# Tuning a nanobody against a Clostridium paraputrificum helix-turn-helix protein

The target is a helix-turn-helix domain-containing protein from Clostridium paraputrificum.

Target sequence: MTQGEKLQKLIEDCFNGDRGECASILGISESTVSRIINGNNKPGRSVIAKIMNYCNENNIDFNKYLSF

Starting nanobody, numbered sequentially like the target: QVQLVESGGGVVQTGDSLMLSCTVSGHTSGIRVTGWFRQTPRKQREFVAAIVLSDGVTIYGNSVKGRFTVSRDNAKNMVYLRMNSLKPEDTAVYFCAVRSSLRHSLKLAEYYEYWGQGTQVTVSS

Predicted starting complex, target first:
């Protein structure tokens, strides 16, 4: 799975498909979410850290949603 | 062992503002989110707004975005819903609810663990 596909999976699994809610809860912009999903950008270190923090705080295996 | 009490409901006119309060008491240490839901005259329960208590992040339902504001006062264990530009379709019983997890969408009522008894808001045309 691409990183964009993994972010879309996170949105489906944890945010009921709502990109806006995902962006708000993770503390990133909706435009950043869209660029990553569309394959225009790779997530930077700050975005990766925010996804990891969300997963860790909620007992989610972040390896489901991030590639290292 | 968590109790929620809503207050501030009443009858107002179209265009008016109203502020609801939710007071949370009991075993509150694990609570991470307070949400507002409403049951309309159509008898559908609808998500209104939620706030993450630790960082103040807010989520709004589409029908209230831009008109309603949720805020918190953690020192008082209170959450507020300020409702501006009220319309007759906002007429409903408003419930506050709390939950301990961010794992699932905050818009889904099934993940809220404790609920208040509700307060009536009626908006006349």
């Amino acid at each position: 799975m691409t990183q964009g596909e993994k972010l879309q999976k996170l949105i489906e699994d944890c945010f009921n498909g709502d990109r806006g809610e995902c962006a708000s809860i993770l503390g990133i912009s909706e435009s950043t979410v869209s660029r990553i999903i569309n394959g225009n950008n790779k997530p930077g270190r700050s975005v990766i850290a925010k996804i990891m923090n969300y997963c860790n705080e909620n007992n989610i295996d972040f390896n489901k949603y991030l590639s290292f | 062992q968590v109790q929620l009490v809503e207050s501030g409901g009443g009858v107002v006119q179209t265009g008016d503002s109203l502020m609801l309060s939710c007071t949370v008491s009991g075993h509150t240490s694990g609570i991470r989110v307070t949400g507002w839901f409403r049951q309309t005259p159509r008898k559908q329960r609808e998500f209104v707004a939620a706030i993450v208590l630790s960082d103040g992040v807010t989520i709004y339902g589409n029908s209230v975005k831009g008109r309603f504001t949720v805020s918190r006062d953690n020192a008082k264990n209170m959450v507020y819903l300020r409702m501006n530009s009220l319309k007759p379709e906002d007429t409903a019983v408003y419930f506050c609810a709390v939950r301990s997890s961010l794992r699932h969408s905050l818009k889904l009522a099934e993940y809220y663990e404790y609920w208040g008894q509700g307060t009536q808001v009626t908006v006349s045309s």

All structures and binding effects described here come from computation, not experiment.

## 1. S105Y

The nanobody's Ser105, in CDR3, hydrogen-bonds to target Glu21, rests against Phe15 and pairs backbones with Cys14. With S105Y, predicted binding is much weaker. No reliable bound arrangement emerges, probably because a ring is too large for this snug position.

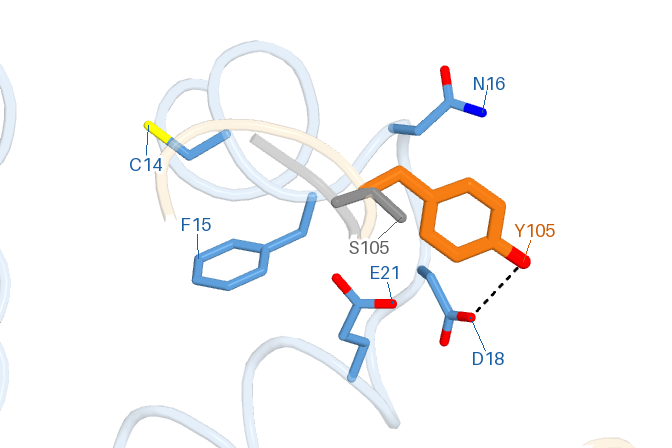
S105Y near target Cys14, Phe15 and Glu21, with the old side chain gray, the new one orange and target residues blue. Throughout, dashed lines are the polar contacts of just the one model drawn; a bond that most other predictions lack is treated as absent in the text.

## 2. R32Q and L108D

In CDR1, Arg32 forms a salt bridge with target Glu57 and hydrogen-bonds to its backbone and to Asn58. CDR3's Leu108 lies against target Asn16. Predicted affinity falls sharply when both are replaced. The docking becomes uncertain; losing a positive charge and adding a negative one may suit this acidic surface poorly.

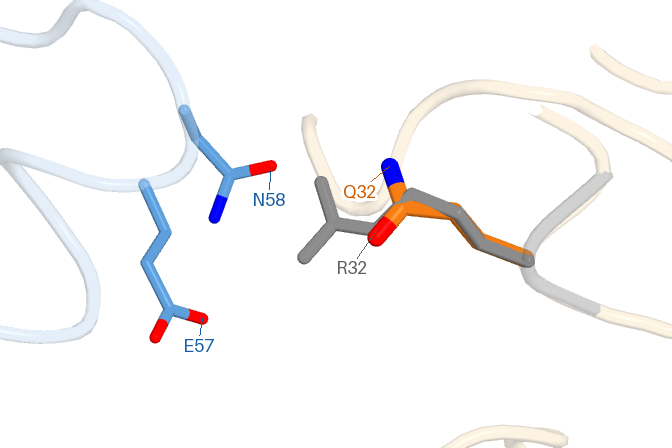
R32Q overlaid on the earlier pose, beside target Glu57 and Asn58.

## 3. V57T and K107N

CDR2's Val57 contacts target Ser24 and Ile25, while CDR3's Lys107 forms a salt bridge with target Asp18. This variant is predicted to weaken binding greatly. It yields no dependable complex, and either the more polar threonine or the missing charge could be responsible.

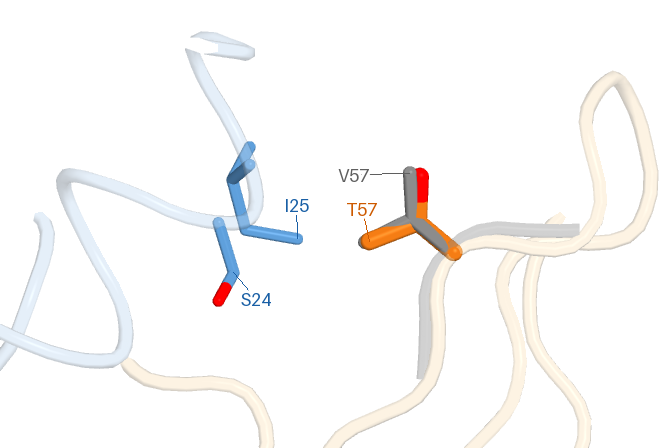
V57T overlaid on the earlier pose, with target Ser24 and Ile25.

## 4. R103V and S105A

Arg103 in CDR3 hydrogen-bonds through its backbone to target Tyr54, bonds to the Asn59 backbone and leans on Ile60. It is replaced along with Ser105, the partner of target Glu21. Predicted binding is far weaker, with no settled pose. Alanine lacks serine's hydroxyl and valine lacks arginine's reach, so either may matter.

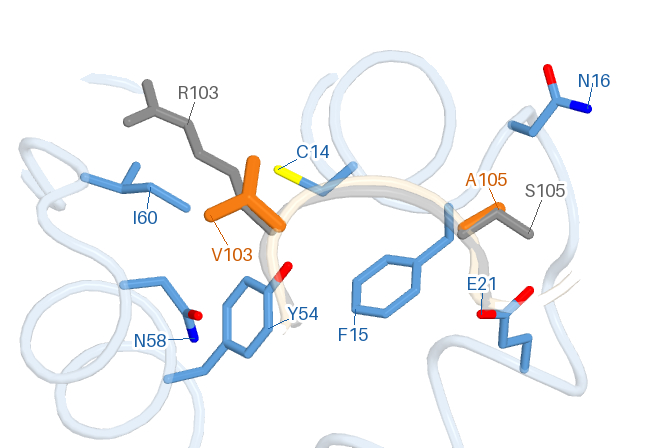
S105A and R103V overlaid on the earlier pose, near target Phe15, Glu21, Tyr54 and Ile60.

## 5. S101K

Ser101 in CDR3 only grazes target Asn58. With lysine here, predicted affinity falls. Lys101 finds no lasting partner, although the nanobody's Arg103 now touches Asn58. Extra positive charge alone seems insufficient, and the starting nanobody remains the working design.

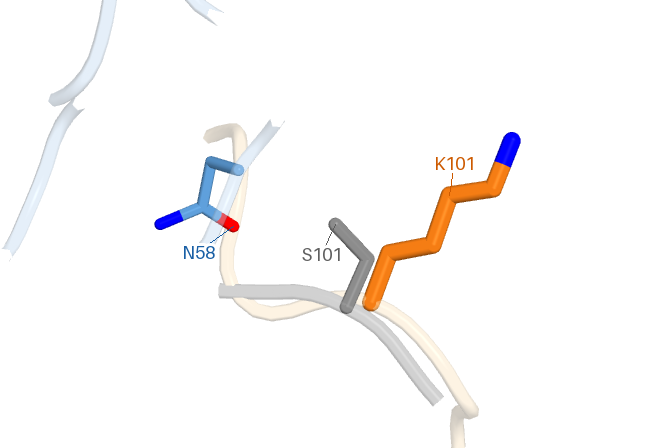
S101K beside target Asn58.

## 6. R103K and L108Q

These replacements alter Arg103, which contacts target Tyr54, Asn59 and Ile60, and Leu108, which touches target Asn16. Predicted binding is stronger, and this becomes the working design.

Lys103 keeps the Ile60 contact and trades the earlier hydrogen bonds for one from its backbone to Asn58. Gln108 stays against Asn16, plausibly a good neighbour for an amide, and the nanobody's His104 pairs backbones with target Cys14. Neither replacement can be credited alone.

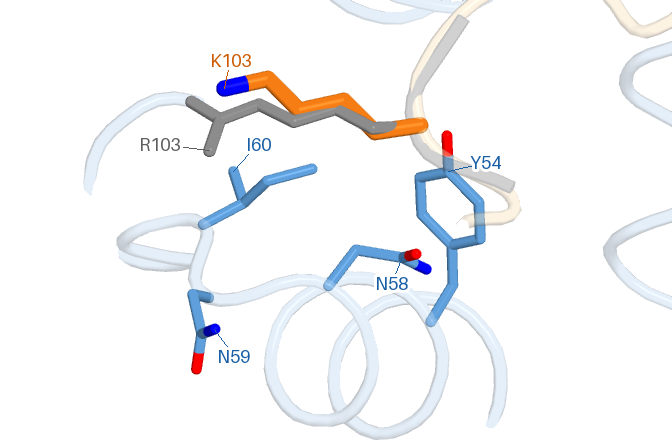
R103K among target Tyr54, Asn58, Asn59 and Ile60.

## 7. L106P

The backbone of CDR3's Leu106 hydrogen-bonds to target Glu21. Proline is predicted to weaken binding severely. No trustworthy pose remains, likely because proline has no backbone NH to donate and restricts the loop's shape.

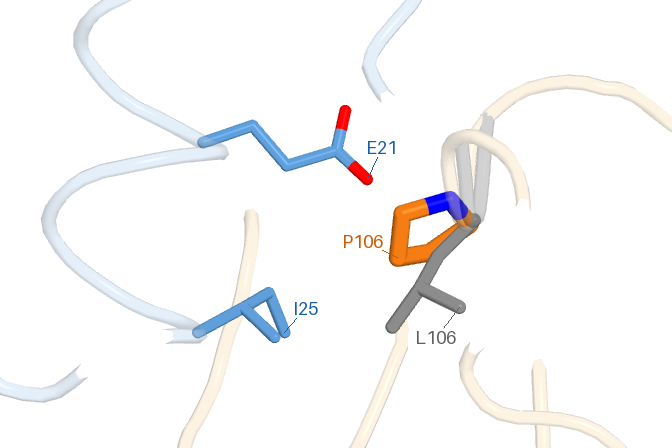
L106P overlaid on the earlier pose, near target Glu21 and Ile25.

## 8. S105N and Y112N

Ser105 sits against target Cys14, Phe15 and Glu21, whereas Tyr112, also in CDR3, has no stable target contact. Replacing both makes predicted affinity fall steeply. The binding mode is unresolved: asparagine may crowd position 105, or losing Tyr112 may unsettle the loop.

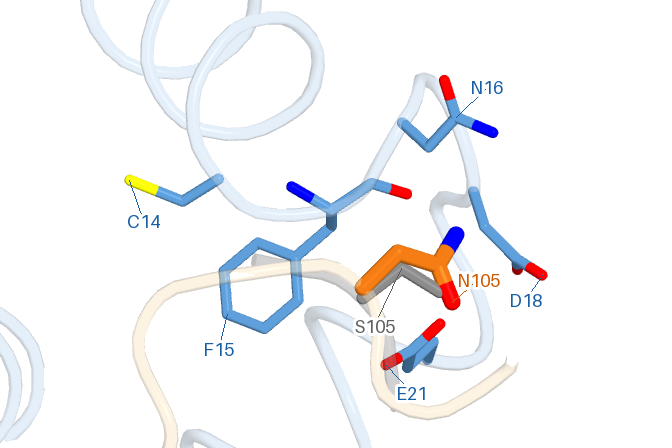
S105N overlaid on the earlier pose, near target Cys14, Phe15 and Glu21.

## 9. K103H and H104V

In CDR3, Lys103 engages target Asn58 and Ile60, and His104 pairs backbones with target Cys14. For this variant, predicted binding is much weaker. Its placement is unreliable, perhaps because a ring or a branched side chain disturbs a stretch that binds through its backbone.

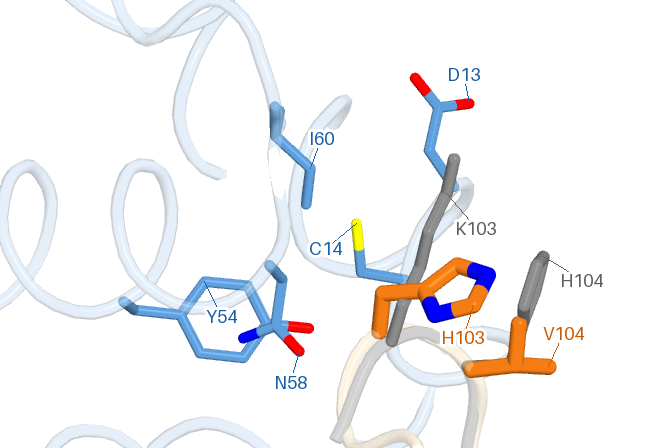
K103H and H104V with target Asp13, Cys14, Tyr54, Asn58 and Ile60.

## 10. D55N and E113Y

Neither Asp55 in CDR2 nor Glu113 in CDR3 touches the target consistently. Together, their replacements are predicted to strengthen binding, and both enter the working design.

The new residues also lack steady contacts. Elsewhere, the nanobody's Leu102 settles against target Ile25 and His104 loses its bond to target Cys14. Removing negative charges might ease repulsion from the acidic site, but the contacts offer no direct explanation.

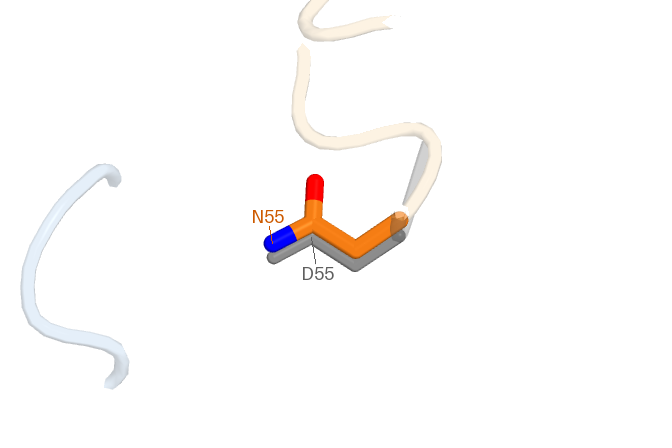
D55N, with no target residue close enough to draw.

## 11. V57Q and I59F

In CDR2, Val57 covers target Ser24 and Ile25, and Ile59 covers Glu21 and Ile25. With both enlarged, predicted affinity falls a long way.

Gln57 keeps touching Ser24 and bonds to its backbone, Phe59 spans Glu21, Ser24 and Ile25, and the nanobody's Ser101 bonds to target Asn58. However, both Gln57 and Leu102 are now off Ile25, suggesting that the new contacts cannot make up for disturbed hydrophobic packing.

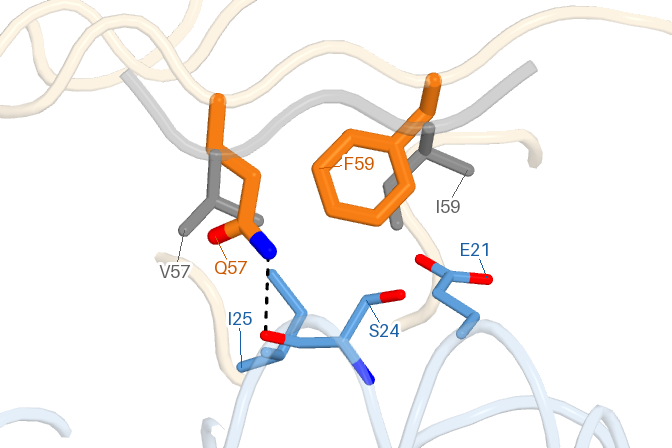
I59F and V57Q against target Glu21, Ser24 and Ile25.

## 12. L102M

CDR3's Leu102 rests on target Ile25, and its backbone hydrogen-bonds to Tyr54 and Asn58. Methionine makes predicted binding stronger and joins the working design.

Met102 retains the Ile25 contact and the Tyr54 bond, but not the Asn58 bond. The nanobody's Lys103 now lies against Asn58, while Arg32 loses its salt bridge to target Glu57. A flexible hydrophobic chain may simply fit better here.

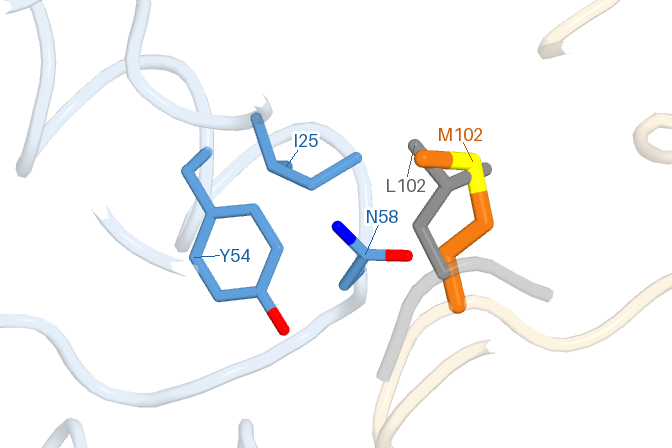
L102M with target Ile25, Tyr54 and Asn58.

## 13. M102Q

Met102, which touches target Ile25 and bonds to Tyr54, becomes a polar residue of similar length. Predicted affinity falls markedly. Gln102 bonds through its backbone to Tyr54 and Asn58 but leaves Ile25, and the nanobody's Arg32 loses its bond to Asn58. Hydrophobic character therefore appears more valuable here than an added hydrogen bond.

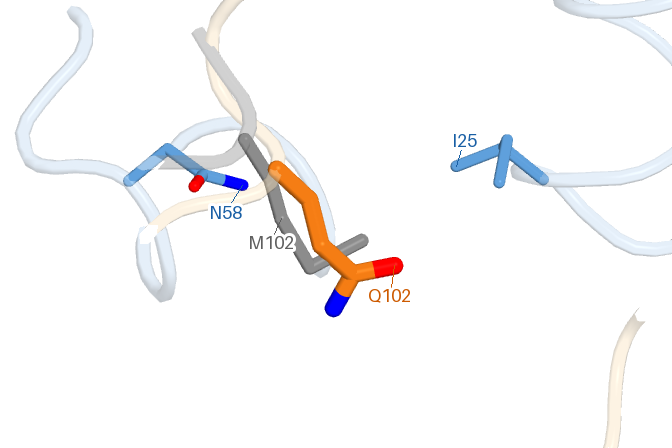
M102Q near target Ile25 and Asn58.

## 14. I59Y and Q108Y

Tyrosines replace Ile59, which contacts target Glu21 and Ile25, and Gln108, which contacts Asn16. The pair is predicted to weaken binding substantially, leaving no convincing complex. Either ring could be too bulky, and the earlier I59F variant also points tentatively toward a compact residue at 59.

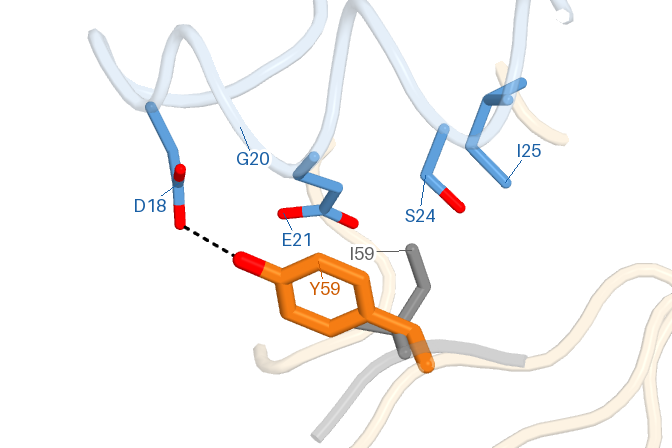
I59Y near target Glu21, Ser24 and Ile25.

## 15. K103M and L106K

Lys103 lies against target Asn58 and Ile60, and Leu106 bonds through its backbone to target Glu21. After both replacements, predicted binding is far weaker and the pose is uncertain. Position 103 may need its charge, or lysine may fit poorly at 106.

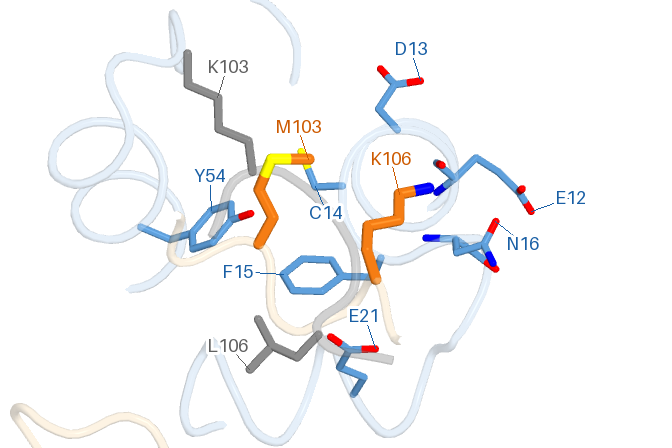
K103M and L106K overlaid on the earlier pose, near target Cys14, Phe15, Glu21 and Tyr54.

## 16. T58H and S105K

CDR2's Thr58 just brushes target Ser24, while Ser105 nestles against target Cys14, Phe15 and Glu21. Predicted affinity falls heavily with this variant. No well-defined complex forms, consistent with limited room at 105, though His58 may contribute.

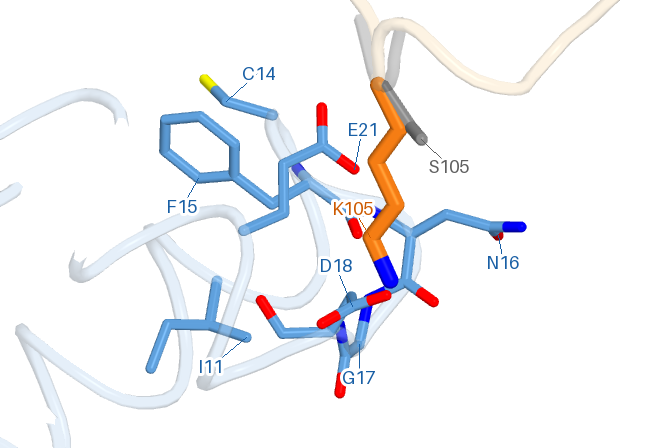
S105K overlaid on the earlier pose, near target Cys14, Phe15, Asp18 and Glu21.

## 17. H104W

The nanobody's His104 now only skims target Asp13 and Cys14. Tryptophan is predicted to weaken binding greatly.

Yet Trp104 packs against both residues. The nanobody's Arg32 also regains its salt bridge to target Glu57, Lys103 its backbone bond to Asn58, and Leu106 reaches Ile25. These gains leave the outcome unexplained and show that more contacts need not mean stronger predicted binding.

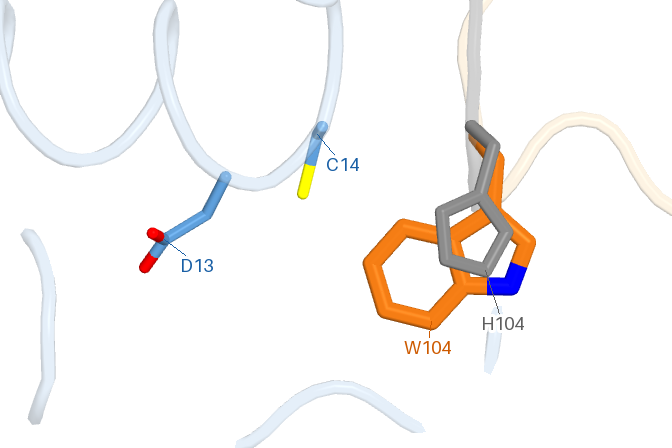
H104W beside target Asp13 and Cys14.

## What this target wants

The best design is variant 12, carrying D55N, L102M, R103K, L108Q and E113Y. Its predicted binding is much stronger than the starting nanobody's, and its interface is modelled with confidence.

Final sequence: QVQLVESGGGVVQTGDSLMLSCTVSGHTSGIRVTGWFRQTPRKQREFVAAIVLSNGVTIYGNSVKGRFTVSRDNAKNMVYLRMNSLKPEDTAVYFCAVRSSMKHSLKQAEYYYYWGQGTQVTVSS

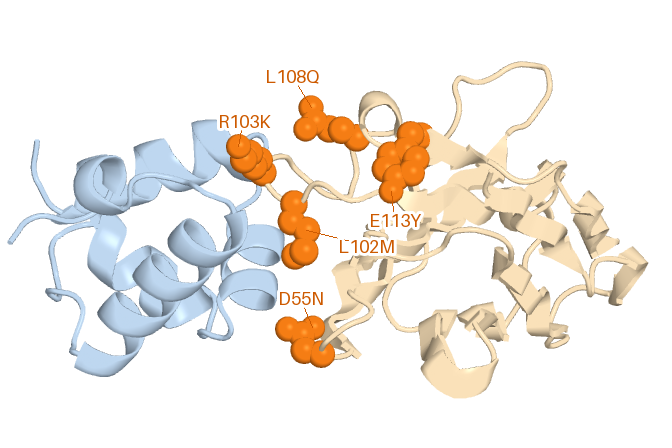
The final complex, with the target pale blue, the nanobody pale orange and side chains that differ from the start as orange spheres.

The predictions favor hydrophobic cover for target Ile25, supplied by the nanobody's compact Val57 and Ile59 and flexible Met102. Around target Cys14, Phe15 and Glu21, they favor a small hydrogen-bonding serine at 105 and a free backbone NH at 106.

The best design also places Lys107 against target Asp18, Lys103 against Asn58 and Ile60, Arg32 against Asn58, and Gln108 against Asn16, while dropping acidic residues at 55 and 113. These positions were tested only in pairs, so their individual preferences are less certain.

The predictions disfavor aromatic rings at 105, tryptophan at 104, proline at 106, glutamine at 102, lysine at 101 and, more tentatively, aromatic rings at 59.